Biochemist: What surface of the target does the binder cover?

Structural biologist: A stretch of helices and loops, with both aromatic and charged side chains, on a photolyase/cryptochrome alpha/beta domain-containing protein from Cyanophyceae. Every structure and outcome here is a prediction, with no measurement behind it.

Biochemist: The target is: MPSLIWFNEDSLNPEHQMVKDYADAPKVYVFDAPYLQAQNIAKHRIQFIYEALLEIPSIQIYKGETVAVLLQLIKDLAISEVVTTETPNHMIKGWQNELQKSIDLVTYPEIFPVTDHSSPRRFSRYWRKHERSWLTV

The starting binder, a helical 84-residue minibinder and our first template, is: FKAQPILEFLRSLKQQARYFYYVRGALTPEDFEELMRMLRRAKRLTKRIARSKSKREKRRLVRELKRAMDDIVARLDDVQAALQ

The predicted pose of the binder on its target:
């Protein structure tokens, strides 16, 4: 069952569980210029995303409108399943919903998005929520 | 012991630290370097615990990992609070 891993900028992690679970799947990111402009994303943020992508082995980087690019890849590679991560980003959620009309979508929980946006003490709170479960011997 | 989610969390914390340093300029080079060392040490501890066959050694290393993680997340919270 051929799968494709689709990264979004909120989870650019080469060690993500989805990469291990789908080790043979191609890994894809789409630079979507209209999206980046609509988000008013600063040049330094774009540079940071690109540098993070370079750390993902065998990452395939495309340029275009995200859903259109993914649908063409699904066709060209005979993909039956797209694997991606949850995100709080409503535009990316919209793409996931649209893609789901054409292909099975497997969505992993987002562990921790990169952002300026914050609740107080969010790093400590997230760690405290999980530490007992993760550290039990 | 769940090494995989800890490693994924550490990767996310590393990316957040890099964002604060390279994009926001919210860390001095010295503080950034120290934070990177702390993250690397926590990663090594996590892998060591996962490989260990001794429950006594695992419990000792888990205490060390907990202290390291507590410190890392507190430092990142402080950086973020300063940006607010």
């Amino acid at each position: 069952m051929p799968s494709l891993i689709w990264f979004n900028e909120d989870s650019l992690n080469p060690e993500h569980q989805m990469v291990k679970d789908y080790a043979d799947a191609p890994k894809v990111y789409v630079f979507d210029a209209p999206y980046l402009q609509a988000q008013n994303i600063a040049k330094h943020r774009i540079q940071f995303i690109y540098e993070a992508l370079l750390e993902i082995p065998s990452i395939q980087i495309y340029k275009g409108e995200t859903v259109a690019v993914l649908l063409q890849l699904i066709k060209d590679l005979a993909i039956s399943e797209v694997v991606t991560t949850e995100t709080p980003n409503h535009m990316i959620k919209g793409w996931q919903n649209e893609l789901q009309k054409s292909i099975d979508l497997v969505t992993y929980p987002e562990i921790f998005p990169v952002t300026d946006h914050s609740s107080p003490r969010r790093f400590s709170r997230y760690w405290r929520k999980h530490e007992r479960s993760w550290l039990t011997v | 012991f769940k090494a995989q989610p800890i490693l994924e969390f550490l990767r996310s914390l590393k990316q957040q630290a890099r964002y604060f340093y390279y994009v926001r300029g919210a860390l001095t080079p010295e503080d950034f370097e120290e934070l990177m060392r702390m993250l690397r040490r926590a990663k090594r501890l996590t892998k060591r615990i996962a490989r260990s066959k001794s429950k006594r050694e695992k419990r000792r290393l888990v205490r060390e990992l907990k202290r390291a993680m507590d410190d890392i997340v507190a430092r990142l919270d402080d950086v973020q609070a300063a940006l607010q």

All mutations are in the binder. The first trial is I6V, E8N, Q15M and E34R. I6 touches target W134, E8 hydrogen-bonds to target Q17, Q15 only grazes the surface, and E34 has no lasting contact. Do they give the target a stronger partner?

Structural biologist: No, an equivalent one is predicted. M15 settles against target F48 and A52 while N8 loses the hydrogen bond, so gain and loss may cancel. The template stays.

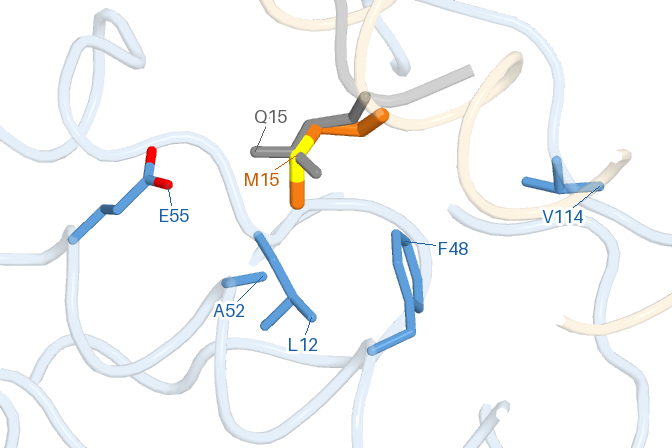
Q15M near target F48 and A52, with the old side chain gray, the new one orange and target residues blue. Only one of the repeated predictions is pictured each time, with dashes for its possible hydrogen bonds; the text goes by what most predictions agree on, which may be fewer bonds.

Biochemist: Take E8Q, Y19E, A68L and V73T. E8 touches target Q17 and I111; Y19, target R45, V114 and D116; V73, target F123, S124 and W127; A68, nothing steadily. Do they weaken or strengthen the association?

Structural biologist: Neither, as modelled. E19 forms a salt bridge with target R45 and T73 hydrogen-bonds to target S124, but binder R24 loses its salt bridge to target D116, perhaps offsetting them.

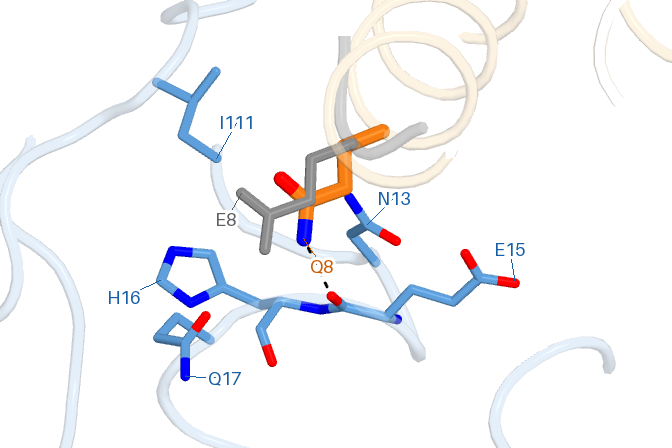
E8Q near target N13, E15 and I111.

Biochemist: Good or bad for binding: just E8Q and Y19E, giving up hydrogen bonds to target Q17 and D116?

Structural biologist: Neither is predicted. Q8 bonds to the backbone of target E15 instead, and one salt bridge again replaces another, apparently an even trade.

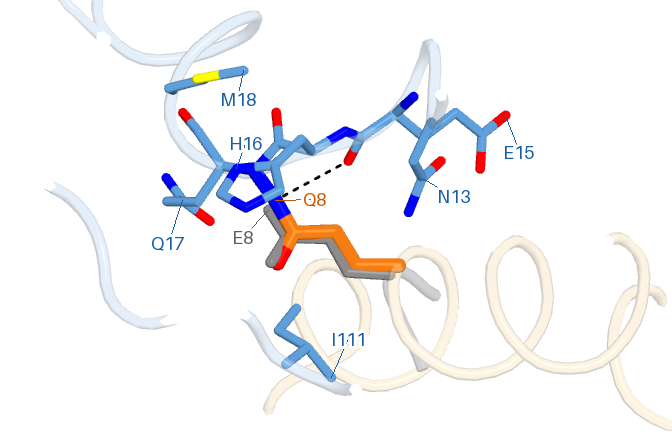
E8Q near target E15 and Q17.

Biochemist: Consider E8Q, Q15M and Q16A. Besides the E8 and Q15 contacts, this affects Q16's hydrogen bonds to target T115 and R122. Is binding tightened or loosened?

Structural biologist: Seemingly neither, in the prediction. M15 meets target A52 and A16 still touches target F123, so Q16's hydrogen bonds look dispensable.

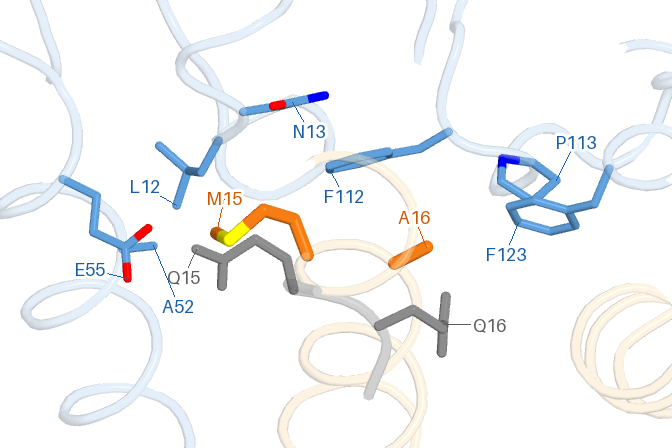
Q15M and Q16A near target A52 and F123.

Biochemist: P5 rests on target W134, and Q80 hydrogen-bonds to target S118 and R122. Are P5N and Q80M likely to strengthen binding?

Structural biologist: No, the computed effect is neutral. N5 keeps its contact and M80 keeps only target F123. Exposed hydrogen bonds compete with water, which may make them cheap to lose.

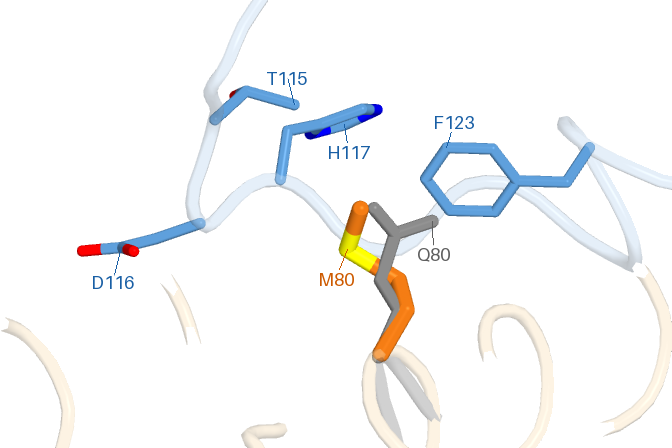
Q80M near target H117 and F123, with the old binder overlaid on the new pose.

Biochemist: Do P5Q, Y19F and A74G make a stronger partner? P5 touches target W134, Y19 bonds to target D116, and A74 brushes target R121 and S124.

Structural biologist: No, they are predicted to match the template. Q5 stays in place and F19, lacking the hydroxyl, shifts to target D10, suggesting the tyrosine's bond is not essential.

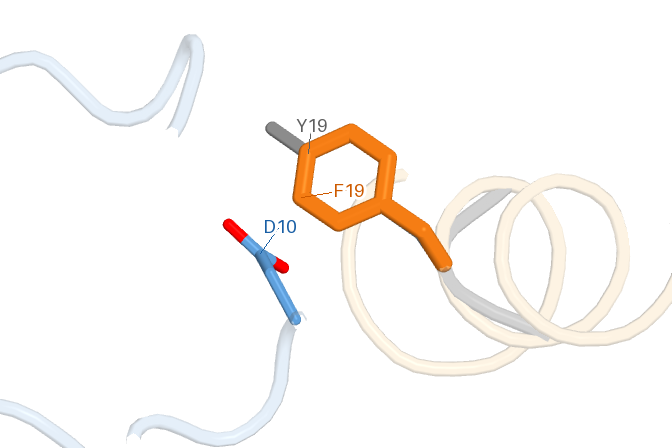
Y19F near target D10, with the old binder overlaid on the new pose.

Biochemist: Do R11Y, S12M and Y19E weaken or strengthen the association? R11 pairs with target E55, S12 touches target F112, and Y19 lies on target R45, V114 and D116.

Structural biologist: The prediction is neither. Y11 hydrogen-bonds to target E55, M12 stays on target F112, and E19 pairs with target R45. These look like exchanges of comparable contacts.

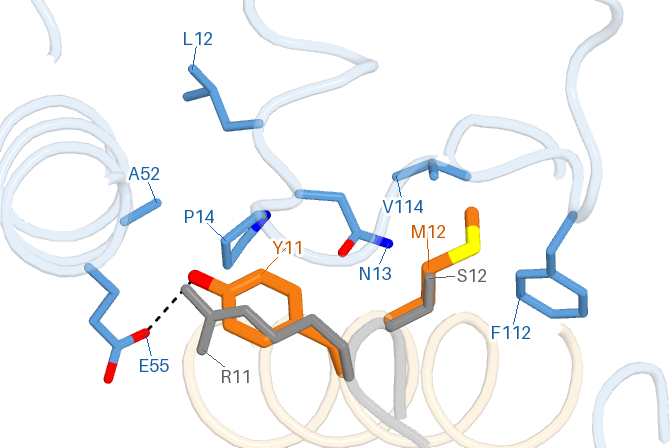
R11Y and S12M near target N13, E55 and F112.

Biochemist: Good or bad: I6L, E8Q, A74D and Q80L? I6 touches target W134, E8 bonds to target Q17, A74 is peripheral, and Q80 bonds to target S118 and R122.

Structural biologist: Good, by prediction, and this becomes the template. L6 reaches both target W127 and W134, and L80 lies against target H117, P120, R122 and F123. Q8 and D74 make only glancing contact. Broader nonpolar packing may be the reason, though no mutation is isolated.

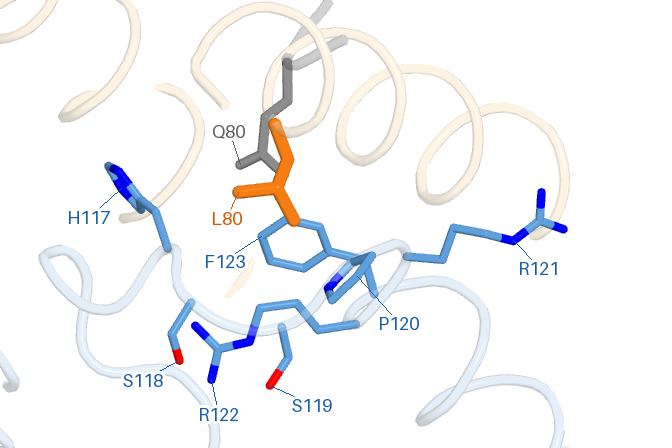
Q80L near target H117, P120, R122 and F123.

Biochemist: K2 hydrogen-bonds to target S133, while R18 touches target F48 and pairs with target E55. With K2F and R18Q, is binding tightened or loosened?

Structural biologist: Loosened, by the look of the prediction, so both are dropped. F2 holds target W134 but loses that hydrogen bond, and Q18 loses the salt bridge and most of its packing. Removing positive charge near an acidic target residue plausibly hurts.

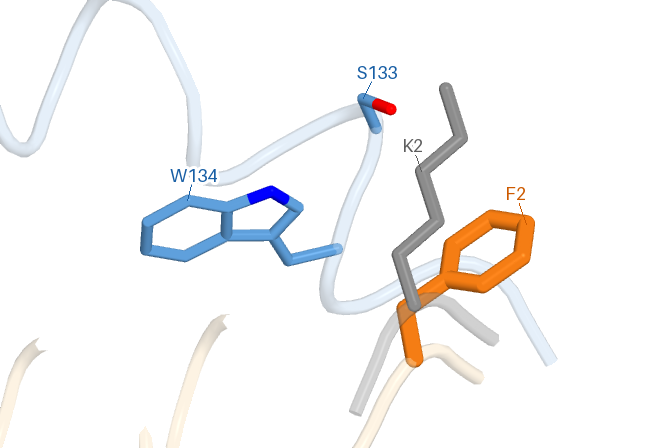
K2F near target S133 and W134.

Biochemist: Are F1R, L13Y and L80F likely to strengthen binding? F1 holds target L135 and T136, and both leucines touch target F123.

Structural biologist: No, they are predicted to weaken it greatly, and the binder sits differently. R1 has no stable partner, Y13 moves to target S118, and F80 to target F112 and V114. Lost hydrophobic anchoring or crowding by the rings could be responsible.

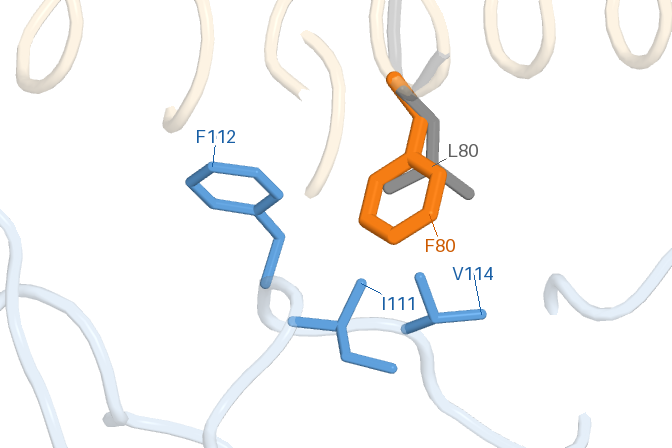
L80F near target F112 and V114, with the old binder overlaid on the new pose.

Biochemist: Do L6I, R11G and Y19E give a stronger partner? L6 touches target W127 and W134; R11, target N13, P14, E15 and E55; Y19, target F48, V114, T115 and H117.

Structural biologist: Yes, a far stronger one is predicted, and it is the new template. E19 pairs with target R45 and hydrogen-bonds to target H117, I6 keeps target W134, and G11 hardly touches anything. Y19E appeared in neutral trials, so it cannot simply take the credit. Removing the arginine may let the helix seat better.

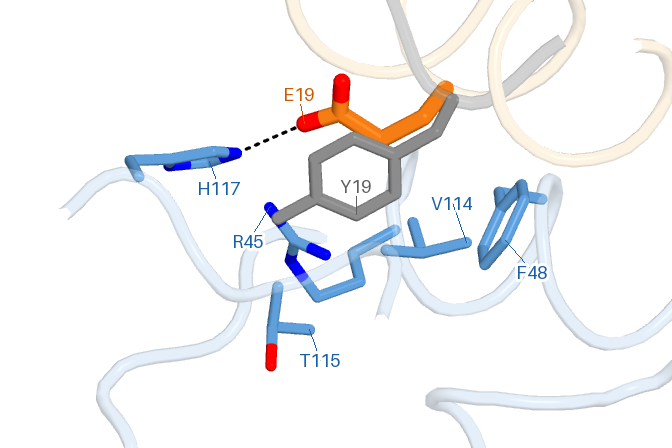
Y19E near target R45, F48 and H117.

Biochemist: Do I6V, F9R, E19R and L76I weaken or strengthen the association? I6 touches target W134; F9, target F112, Y126, W127 and W134; E19, target R45; L76, target F123.

Structural biologist: They weaken it sharply, as modelled. V6 and I76 keep their contacts, but R9 brings charge into an aromatic cluster and loses target F112 and Y126. R19 gains salt bridges to target E9, D10 and D116, yet sits near the positive target R45. I suspect the arginines.

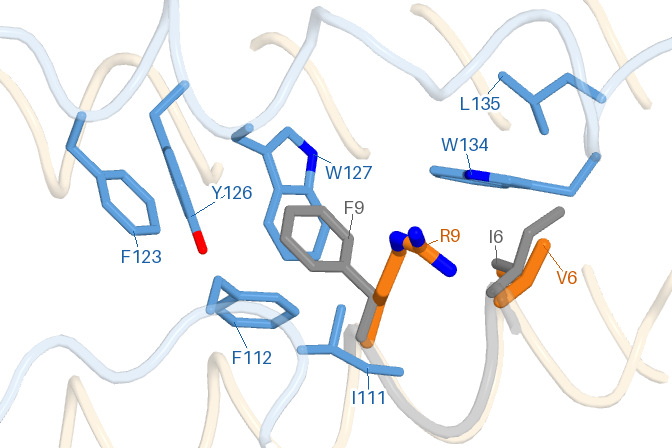
F9R and I6V near target F112, Y126, W127 and W134.

Biochemist: Good or bad: Q8E, Q16H, R24Y and L80Y? Q8 lines target E15 to Q17, R24 bonds to target H117, and Q16 and L80 touch target F123.

Structural biologist: Neither, by prediction. E8 adds a hydrogen bond to target H16, and binder H16 and Y80 bond to target R121, while Y24 loses its grip. Extra polar contacts here apparently buy little.

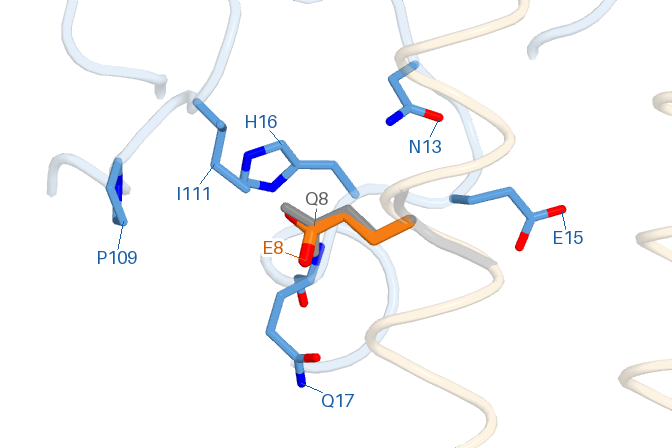
Q8E near target E15, H16 and Q17.

Biochemist: With P5K, V62A, E64R and L80Q, is binding tightened or loosened? P5 touches target W134; V62, target L135 and V137; L80, target F123; E64, nothing steadily.

Structural biologist: Seemingly neither, as computed. K5 adds target I111, Q80 regains hydrogen bonds, including one to target R122, and A62 mostly withdraws. Leucine at 80 therefore looks replaceable.

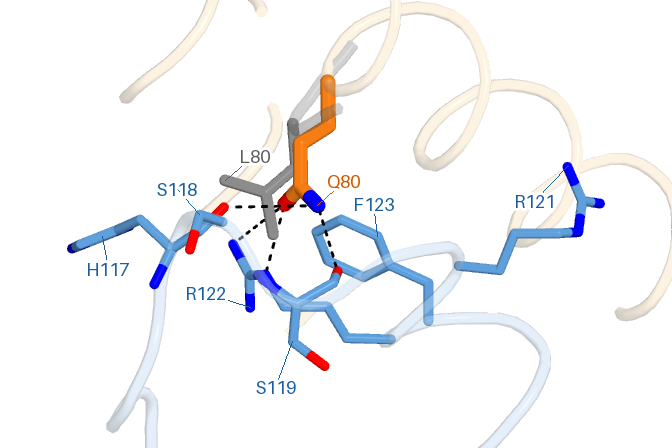
L80Q near target H117, S119 and R122.

Biochemist: Q15 bonds to the backbone of target L12, and D77 to target F123 and S124. Are Q15M and D77K likely to strengthen binding?

Structural biologist: Yes, that is the prediction, and both join the template. M15 packs against target S11, L12, F48 and V114, a largely nonpolar site that should suit methionine. Earlier trials containing it were neutral, so context or D77K may matter. K77 merely skims target S124, and its contacts explain no gain.

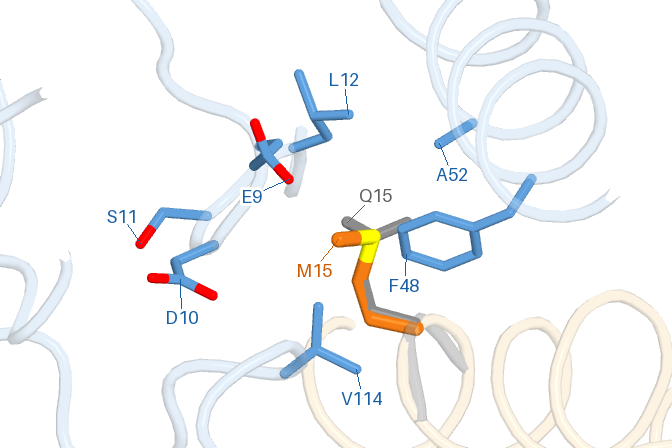
Q15M near target S11, L12, F48 and V114.

Biochemist: Do G11Q, S12D and M69E give a stronger partner? G11 grazes target N13, S12 touches target F112, and M69 touches target W127.

Structural biologist: No, a far weaker one is predicted. No reliable binding arrangement emerges, so there are no contacts to read. Placing two carboxylates against aromatic rings may cost too much in lost hydration.

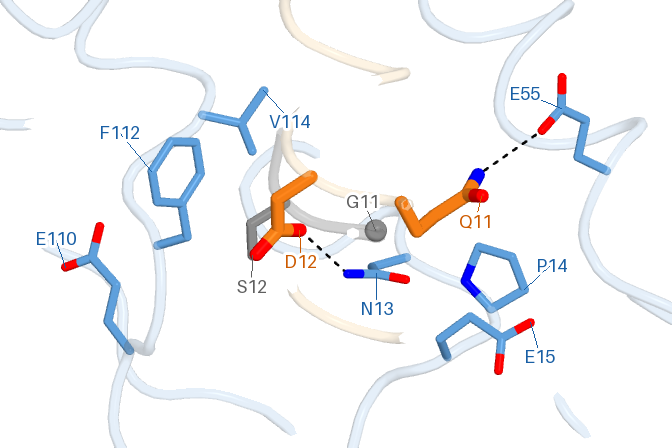
S12D and G11Q near target N13, E15 and F112.

Biochemist: Which design is best overall?

Structural biologist: The template carrying E8Q, R11G, Q15M, Y19E, A74D, D77K and Q80L. It has a confidently modelled interface and is predicted to bind far better than the start: FKAQPILQFLGSLKMQAREFYYVRGALTPEDFEELMRMLRRAKRLTKRIARSKSKREKRRLVRELKRAMDDIVDRLKDVLAALQ

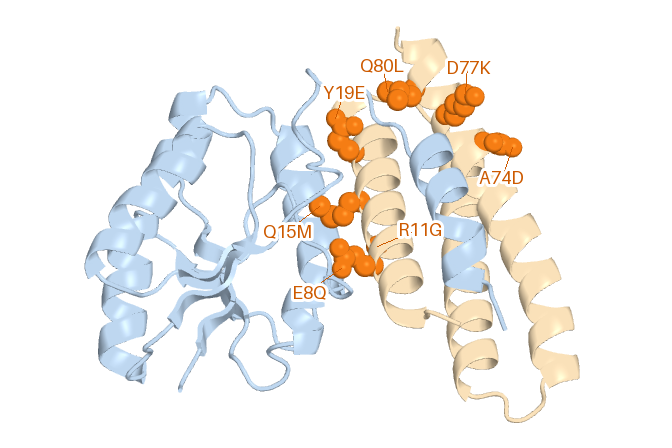
The final complex, with the target pale blue, the binder pale orange and the changed side chains as orange spheres.

Biochemist: What does this target want from a binder?

Structural biologist: The predictions favor a nonpolar core: binder F9 among target F112, F123, Y126, W127 and W134, supported by I6, L13, M69 and V73, with F1 on target L135. They also favor binder K2 bonding to target S133, and R18 bridging target F48 and E55. Binder G11, M15, E19 and K77 succeed in combination, with their individual shares unknown, while positions 5, 8, 16 and 80 accept several side chains. Though the evidence comes from grouped mutations, the predictions argue against charge at binder positions 1, 9, 12 and 69, arginine at 19, removing the positive charges at 2 and 18, and pairing tyrosine at 13 with phenylalanine at 80.